# A nanobody against a Cellulophaga lipocalin-like protein

The starting design is a nanobody (VHH) that lays its CDR3 loop across the strands of a lipocalin-like domain-containing protein from Cellulophaga. Nothing here is measured: all structures and effects on binding are computed.

Target sequence, possibly one domain of the protein: MFFVSCATNNHQFIGKWTIVSIESNSGNEFMNGSLTYVELTADNRYILVLSGDEYSGEYIIDSKNSSIDFIAAPMHIKGTYSLNDTKLHIKAKKYIAEREDEVFGTLYMQLEKYTNLK

Starting nanobody: EVQLLESGGGEVQPGGSLRLSCAASGFTLSSALMSWYRQAPGKQREWVSTISGKGSLNYAESVKGRFTISRDNAKNTLYLQMSSLRAEDTAVYYCAKITEDAVFPFGGDGVYWGQGTLVTVKP

This is the structural model for those sequences.
């Protein structure tokens, strides 16, 4: 008997990810020494902590196409990822929901798994 | 220098209407991604409505059908027409310019905020 589960297929994403760097259209923002992170949960919710403020939304993973979509109304931040055990790199476009032809900018995120902590 | 100045808040009865204004300076509003946000006491700032530089309009589900975002390019001013107001609409309303440098549209570098205008919906 084989168990097939959506949670099992995406388990490598679940957990807290320290945001190491963010690159945007016109500049880089490196967060070395900053405790800014995103937590990905099994119920397809993200929790972003930015400068002590907490934000949340839905994320969607399509592992067939190596894509991830962060829904941050009014925007989708959607792109391709590369993932190993501890590093997650995302190259994304920012666009407004229902207007995928209206790209507002790009985003490159480098994330590292938050290990040995709750 | 980018500046955003909200006005038009006040007290209103349930079911009433208000029009909020956001006077913009330091940039051409008609080509910008402009949004309204609101923040009730003890809650996170939440997105209300957006108008893109191309004129696309978007609304949060909680306000769809009741609120209308618009702009007057001659006055470089953004508007939020609010109708059928409810107690849960009570909040400080913020005008925002979201630039291409914004990582996420709710915070950080690349989002310019006004100082806000208070809307209170009374019983």
């Amino acid at each position: 008997m084989f168990f097939v589960s959506c949670a099992t297929n995406n388990h490598q994403f679940i957990g807290k990810w320290t945001i190491v760097s963010i690159e945007s259209n016109s500049g880089n923002e490196f967060m070395n020494g900053s405790l800014t992170y995103v937590e990905l949960t099994a119920d397809n919710r993200y929790i972003l902590v930015l400068s002590g403020d907490e934000y949340s939304g839905e994320y969607i993973i399509d592992s067939k196409n190596s894509s991830i979509d962060f829904i941050a109304a009014p925007m989708h931040i959607k792109g391709t990822y590369s993932l190993n055990d501890t590093k997650l790199h995302i190259k994304a476009k920012k666009y407004i929901a229902e207007r995928e032809d209206e790209v507002f900018g790009t985003l490159y995120m480098q994330l590292e798994k938050y290990t040995n902590l709750k | 220098e980018v500046q955003l100045l909200e006005s038009g808040g006040g007290e209103v009865q349930p079911g009433g209407s208000l029009r909020l204004s956001c006077a913009a300076s330091g940039f051409t509003l008609s080509s910008a991604l402009m949004s309204w946000y609101r923040q009730a006491p003890g809650k996170q700032r939440e997105w209300v409505s957006t108008i893109s530089g191309k004129g696309s309009l978007n609304y949060a589900e909680s306000v769809k059908g009741r609120f209308t975002i618009s702009r007057d390019n001659a006055k470089n001013t953004l508007y939020l027409q609010m109708s059928s107001l409810r107690a849960e609409d009570t909040a400080v309303y913020y005008c925002a310019k979201i630039t291409e440098d914004a990582v996420f549209p709710f915070g950080g570098d690349g989002v310019y905020w006004g100082q806000g205008t208070l809307v209170t919906v009374k019983p």

Numbering is sequential along each chain, with no antibody scheme. Target residues are always identified as such, and all others are the binder's.

In CDR3, Val103 rests on target Ile22 and Leu107, while Phe104, Pro105 and Phe106 cover a hydrophobic patch that includes target Tyr46, Leu48, Tyr55, Ala72 and Met75. Glu100, Asp101 and the Ala102 backbone form hydrogen bonds with target Asn25, Ser26 and Lys94, respectively. CDR2 gathers around target Glu102, and framework Trp47 leans on target Ala73 and Pro74.

Each step edits the reference, the best design so far, and is compared with it.

## CDR3 and the polar edge at CDR2

What do Ser56 to Ala, Ala102 to Arg and Phe106 to Leu do to binding? They weaken predicted binding sharply, and the start remains the reference. The variant cannot be placed reliably, so any explanation is inferred from the old contacts. Alanine lacks the hydroxyl that links Ser56 to target Arg99 and Glu102, arginine brings positive charge near target Lys94, and leucine offers no ring to target Tyr55.

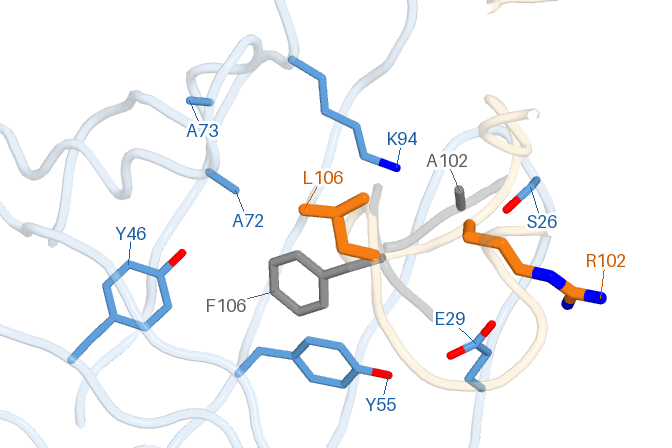
Phe106 to Leu and Ala102 to Arg, with old side chains gray, new ones orange, and target residues including Tyr55, Ala72 and Lys94 blue. Dashes in these pictures mark polar contacts in a single prediction; the discussion ignores those that don't recur across predictions.

Are Ser52 to Arg, Ser56 to Arg and Val103 to Tyr good or bad news for binding? Bad news: predicted binding falls steeply, and the edits are dropped. No dependable structure emerges. Both serines form hydrogen bonds with target Glu102, and although arginine complements its charge, two long side chains may not fit. Tyrosine might also crowd target Ile22 and Leu107.

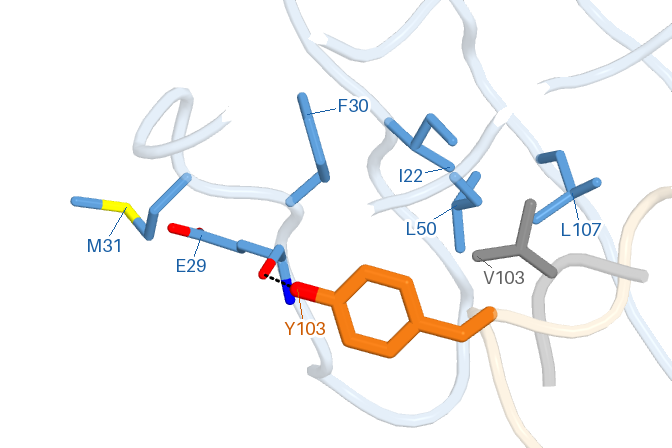
Val103 to Tyr beside target Ile22, Phe30 and Leu107.

Tighter or looser binding after Thr99 to Glu, Pro105 to Asn and Phe106 to Asn? Far looser, by prediction, so the reference stands. Thr99 only grazes target Phe104, but Pro105 and Phe106 together cover target Leu48, Tyr55, Ala72, Pro74 and Met75. The new arrangement is uncertain, though polar amides probably match this greasy surface poorly.

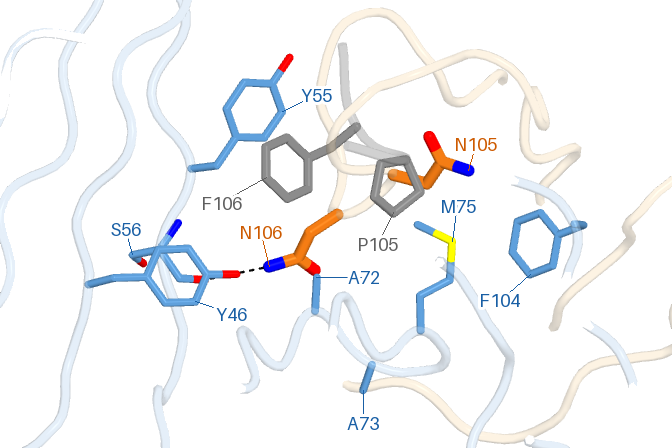
Phe106 to Asn and Pro105 to Asn near target Tyr55, Ala72 and Met75.

Is the variant with Ser52 to Asn and Asp109 to Glu predicted to be the better binder? No, it is predicted comparable and is not kept. Asparagine preserves the hydrogen bond to target Glu102, suggesting that another compact donor can serve at 52. Glu109 reaches target Phe30 where aspartate has no stable partner, without evident benefit.

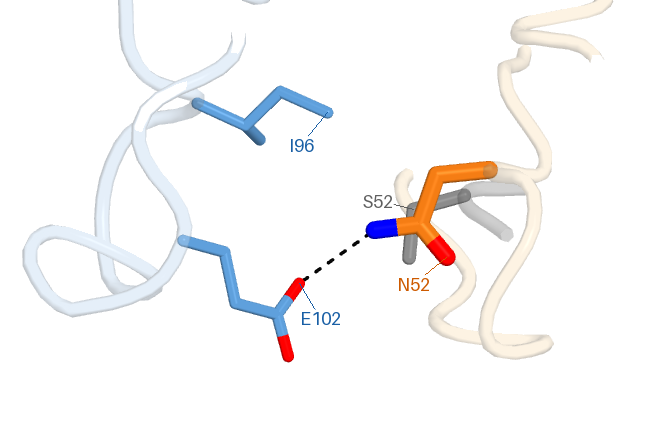
Ser52 to Asn with target Ile96 and Glu102.

## Position 105 and the base of CDR3

What happens to binding with Thr99 to Val, Ala102 to Gln and Pro105 to Leu? It is predicted to weaken greatly, and nothing carries forward. The variant's placement is unresolved. Proline restricts the backbone as well as touching target Ala72, Pro74 and Met75, so leucine may alter the loop's shape. Glutamine could also disturb the backbone bond from 102 to target Lys94.

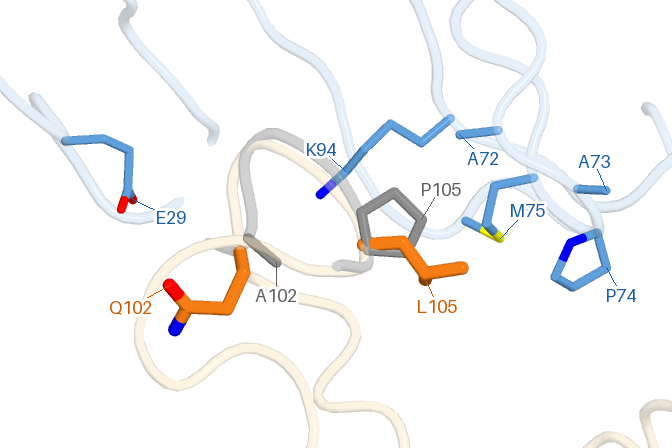
Pro105 to Leu and Ala102 to Gln near target Pro74, Met75 and Lys94.

Do Ile98 to Phe and Pro105 to Ile bring good or bad news? Bad: computed binding suffers heavily, and the reference is unchanged. Ile98 lies at the fringe of target Met75 and Phe104. No trustworthy complex shows the new contacts, but isoleucine, which branches close to the backbone, may fit poorly in proline's place.

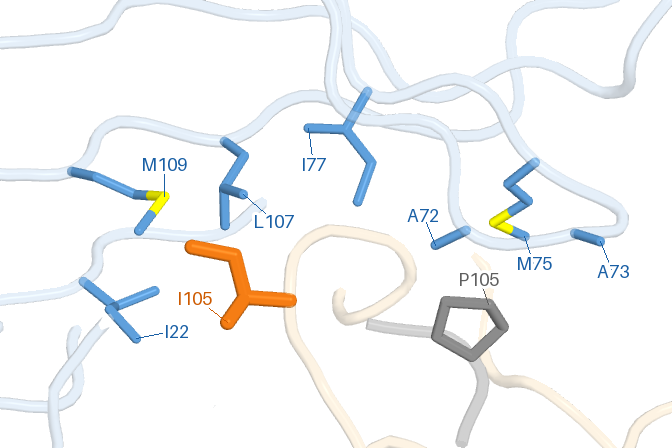
Pro105 to Ile, overlaid on the earlier design's pose, with target Ala72, Met75 and Ile77.

Is binding tighter or looser after Ile98 to Phe and Pro105 to Met? Looser in the prediction, so this pair is set aside. Phe98 only brushes target Phe104. Met105 keeps target Pro74 and Met75, but both it and the binder's Phe104 lose target Ala72, while Thr50 gains target Ile96. Since the previous step also carries Phe98, methionine appears less disruptive than isoleucine at 105, perhaps because it is more flexible.

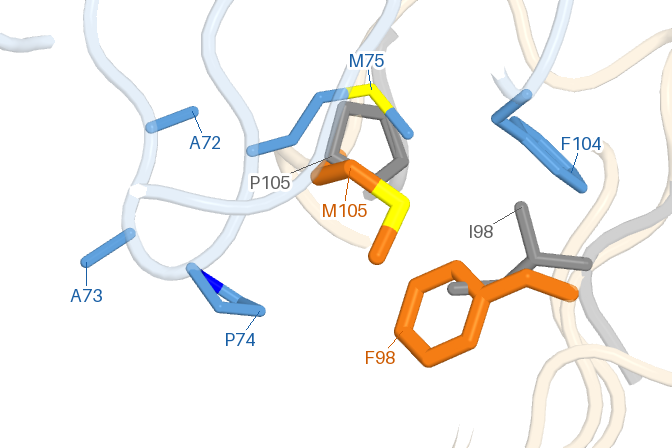
Pro105 to Met and Ile98 to Phe beside target Ala72, Met75 and Phe104.

## The aromatic patch around target Tyr46

Is the variant with Ser56 to Thr, Phe106 to Tyr and Val111 to Ile expected to bind better? Yes, it is predicted better and becomes the reference. Tyr106 keeps the ring contacts with target Leu48, Tyr55 and Ala72, and adds packing and a hydrogen bond with target Tyr46, though its backbone bond to target Tyr55 goes. Thr56 holds target Glu102 but releases target Arg99, and position 111 stays without a lasting contact. Tyrosine is the likeliest contributor, but it is not tested alone.

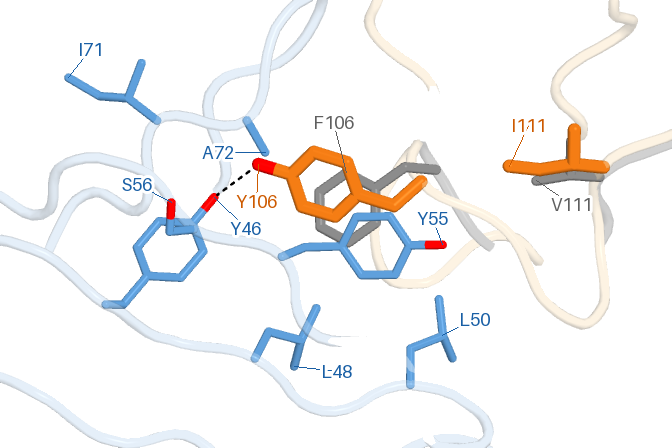
Phe106 to Tyr and Val111 to Ile, with target Tyr46, Leu48 and Tyr55.

What do Asn58 to Asp and Phe104 to Tyr do to binding? They strengthen predicted binding, and both are kept. Asp58 settles against target Ala97, which asparagine only skims. Tyr104 forms a hydrogen bond with target Tyr46 and trades target Phe70 and Ile77 for target Tyr55.

The neighbours adjust too. Tyr106 gives up its bond to target Tyr46 and its contact with target Leu48, bonding instead to the backbone of target Ala73. Asp101 gains packing against target Ser24, and Pro105 leaves target Pro74. The patch seems to suit rings with polar tips, although either edit may supply the gain.

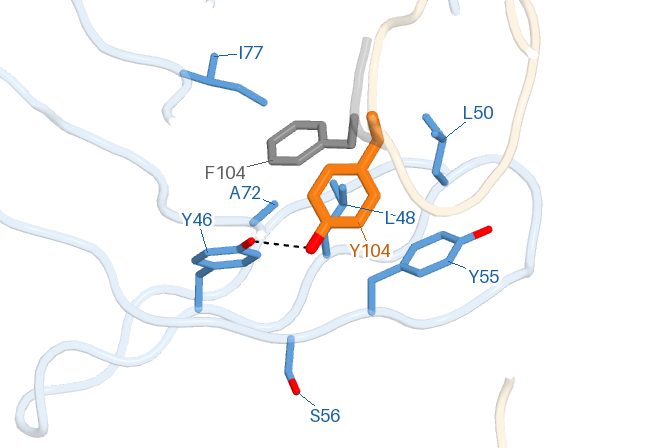
Phe104 to Tyr among target Tyr46, Leu48, Tyr55 and Ala72.

## CDR3 across the target's strands

Good or bad news from Thr50 to Leu, Asp101 to Gln and Val103 to Met? Bad: modelled binding drops a long way, so the reference holds. The variant has no clear placement. Asp101 forms hydrogen bonds with target Ser24, Ser26 and the nearby backbone, a network that longer, neutral glutamine may break. Extra bulk beside target Pro74 or Ile22 could also contribute.

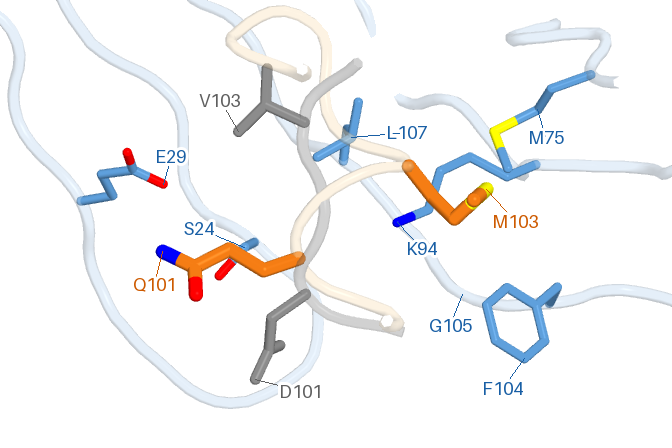
Val103 to Met and Asp101 to Gln, overlaid on the earlier design's pose, near target Ser24, Lys94 and Leu107.

Tighter or looser with Val103 to Asp and Tyr106 to Phe? Much looser, as computed, and neither edit stays. The new contacts are unknown, but aspartate would put a charge against hydrophobic target Ile22 and Leu107, and phenylalanine lacks the hydroxyl that reaches target Ala73. The start accommodates Phe106, which casts more suspicion on Asp103 without isolating it.

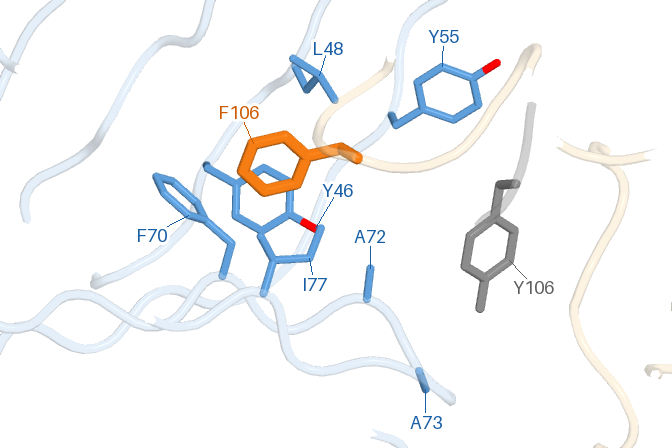
Tyr106 to Phe, overlaid on the earlier design's pose, with target Tyr46, Tyr55 and Ala73.

Are Ile98 to Val, Thr99 to Ala and Tyr104 to Val predicted to make a better binder? No, the prediction is far worse, and they are discarded. No convincing complex forms in the calculation. Positions 98 and 99 touch the target only lightly, so the likelier cost is at 104, where valine can neither span the patch nor form a hydrogen bond with target Tyr46.

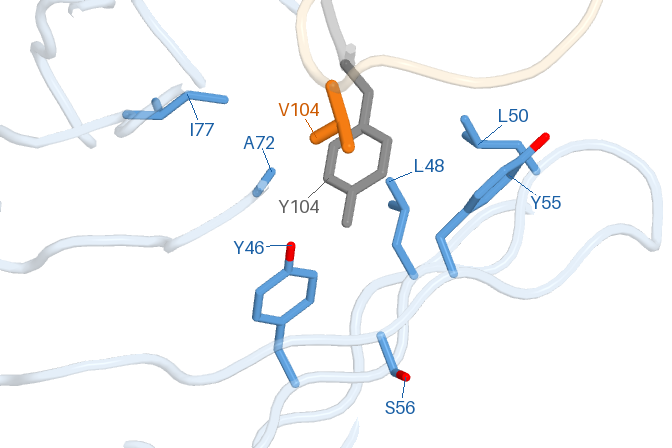
Tyr104 to Val among target Tyr46, Leu48 and Tyr55.

How does binding respond to Tyr106 to Arg and Asp109 to Phe? It is predicted to weaken severely, leaving the reference in place. Removing Asp109 might ease repulsion from target Glu29, but arginine puts a flexible, charged chain where a ring lies against target Tyr55, Ala72 and Ala73. With the bound geometry uncertain, these effects remain conjecture.

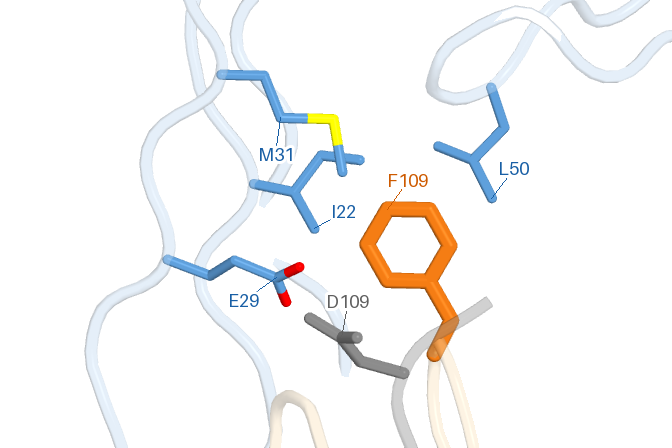
Asp109 to Phe, overlaid on the earlier design's pose, near target Glu29, Met31 and Leu50.

## CDR2 near target Ile96, and the far side of CDR3

Are Asp58 to Ser and Tyr106 to Leu good or bad news for binding? Bad news: predicted binding declines, and the pair is not adopted. Ser58 loses target Ala97 and merely grazes target Pro74 and Ile96. Leu106 retains target Tyr55 but loses target Ala72 and Ala73, including the hydrogen bond. Both smaller side chains cover less of the target, which plausibly explains the decline.

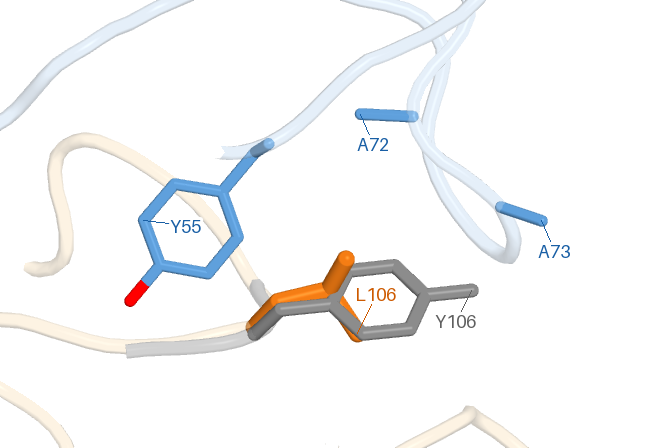
Tyr106 to Leu beside target Tyr55, Ala72 and Ala73.

Tighter or looser binding after Thr50 to Ile and Gly108 to Asn? Tighter, by prediction, and this becomes the reference. Ile50 keeps target Pro74 and adds target Ile96, a hydrophobic pair that should suit it. Thr56 also meets target Ile96 as Leu33 leaves it, and Tyr106 regains the backbone bond to target Tyr55. Gly108 lightly touches that tyrosine, whereas Asn108 has no stable contact. This points toward Ile50, though asparagine could influence the loop's shape.

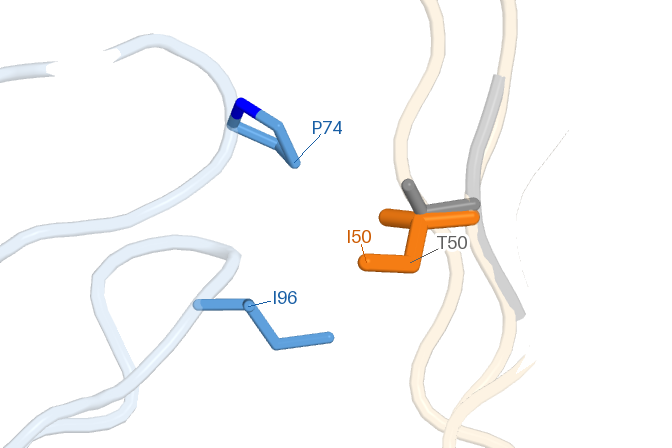
Thr50 to Ile with target Pro74 and Ile96.

## The whole interface

This last reference is the best design overall, predicted to bind far better than the start, with a confidently modelled interface. It carries Thr50 to Ile, Ser56 to Thr, Asn58 to Asp, Phe104 to Tyr, Phe106 to Tyr, Gly108 to Asn and Val111 to Ile.

Final nanobody: EVQLLESGGGEVQPGGSLRLSCAASGFTLSSALMSWYRQAPGKQREWVSIISGKGTLDYAESVKGRFTISRDNAKNTLYLQMSSLRAEDTAVYYCAKITEDAVYPYGNDGIYWGQGTLVTVKP

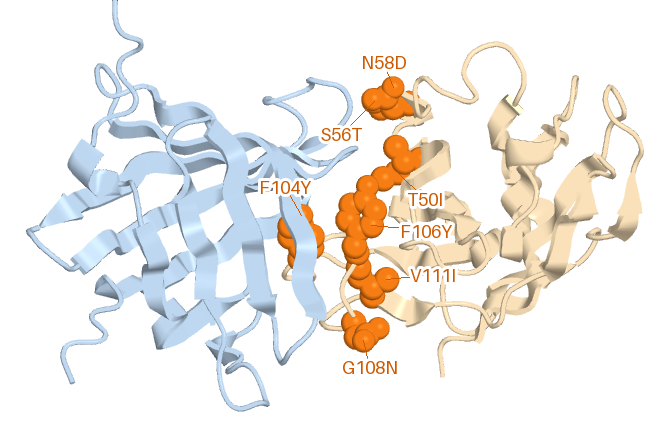
The final complex, with the target pale blue, the binder pale orange and side chains that differ from the start as orange spheres.

The predictions favor an aromatic core in CDR3: tyrosines at 104 and 106, covering the hydrophobic patch and bonding to target Tyr46 and Ala73, with proline between them. Alongside, they favor a compact hydrophobic residue at 103, a small one at 102, and Glu100 and Asp101 facing target residues 24 to 26. In CDR2, they favor isoleucine at 50, short hydrogen-bond donors at 52 and 56 for target Glu102, and aspartate at 58.

Because every step combines edits, these preferences are inferred. On that basis, the predictions argue against replacing Pro105, removing either aromatic ring, enlarging 102, lengthening 101, putting charge or bulk at 103, or placing arginines at both 52 and 56.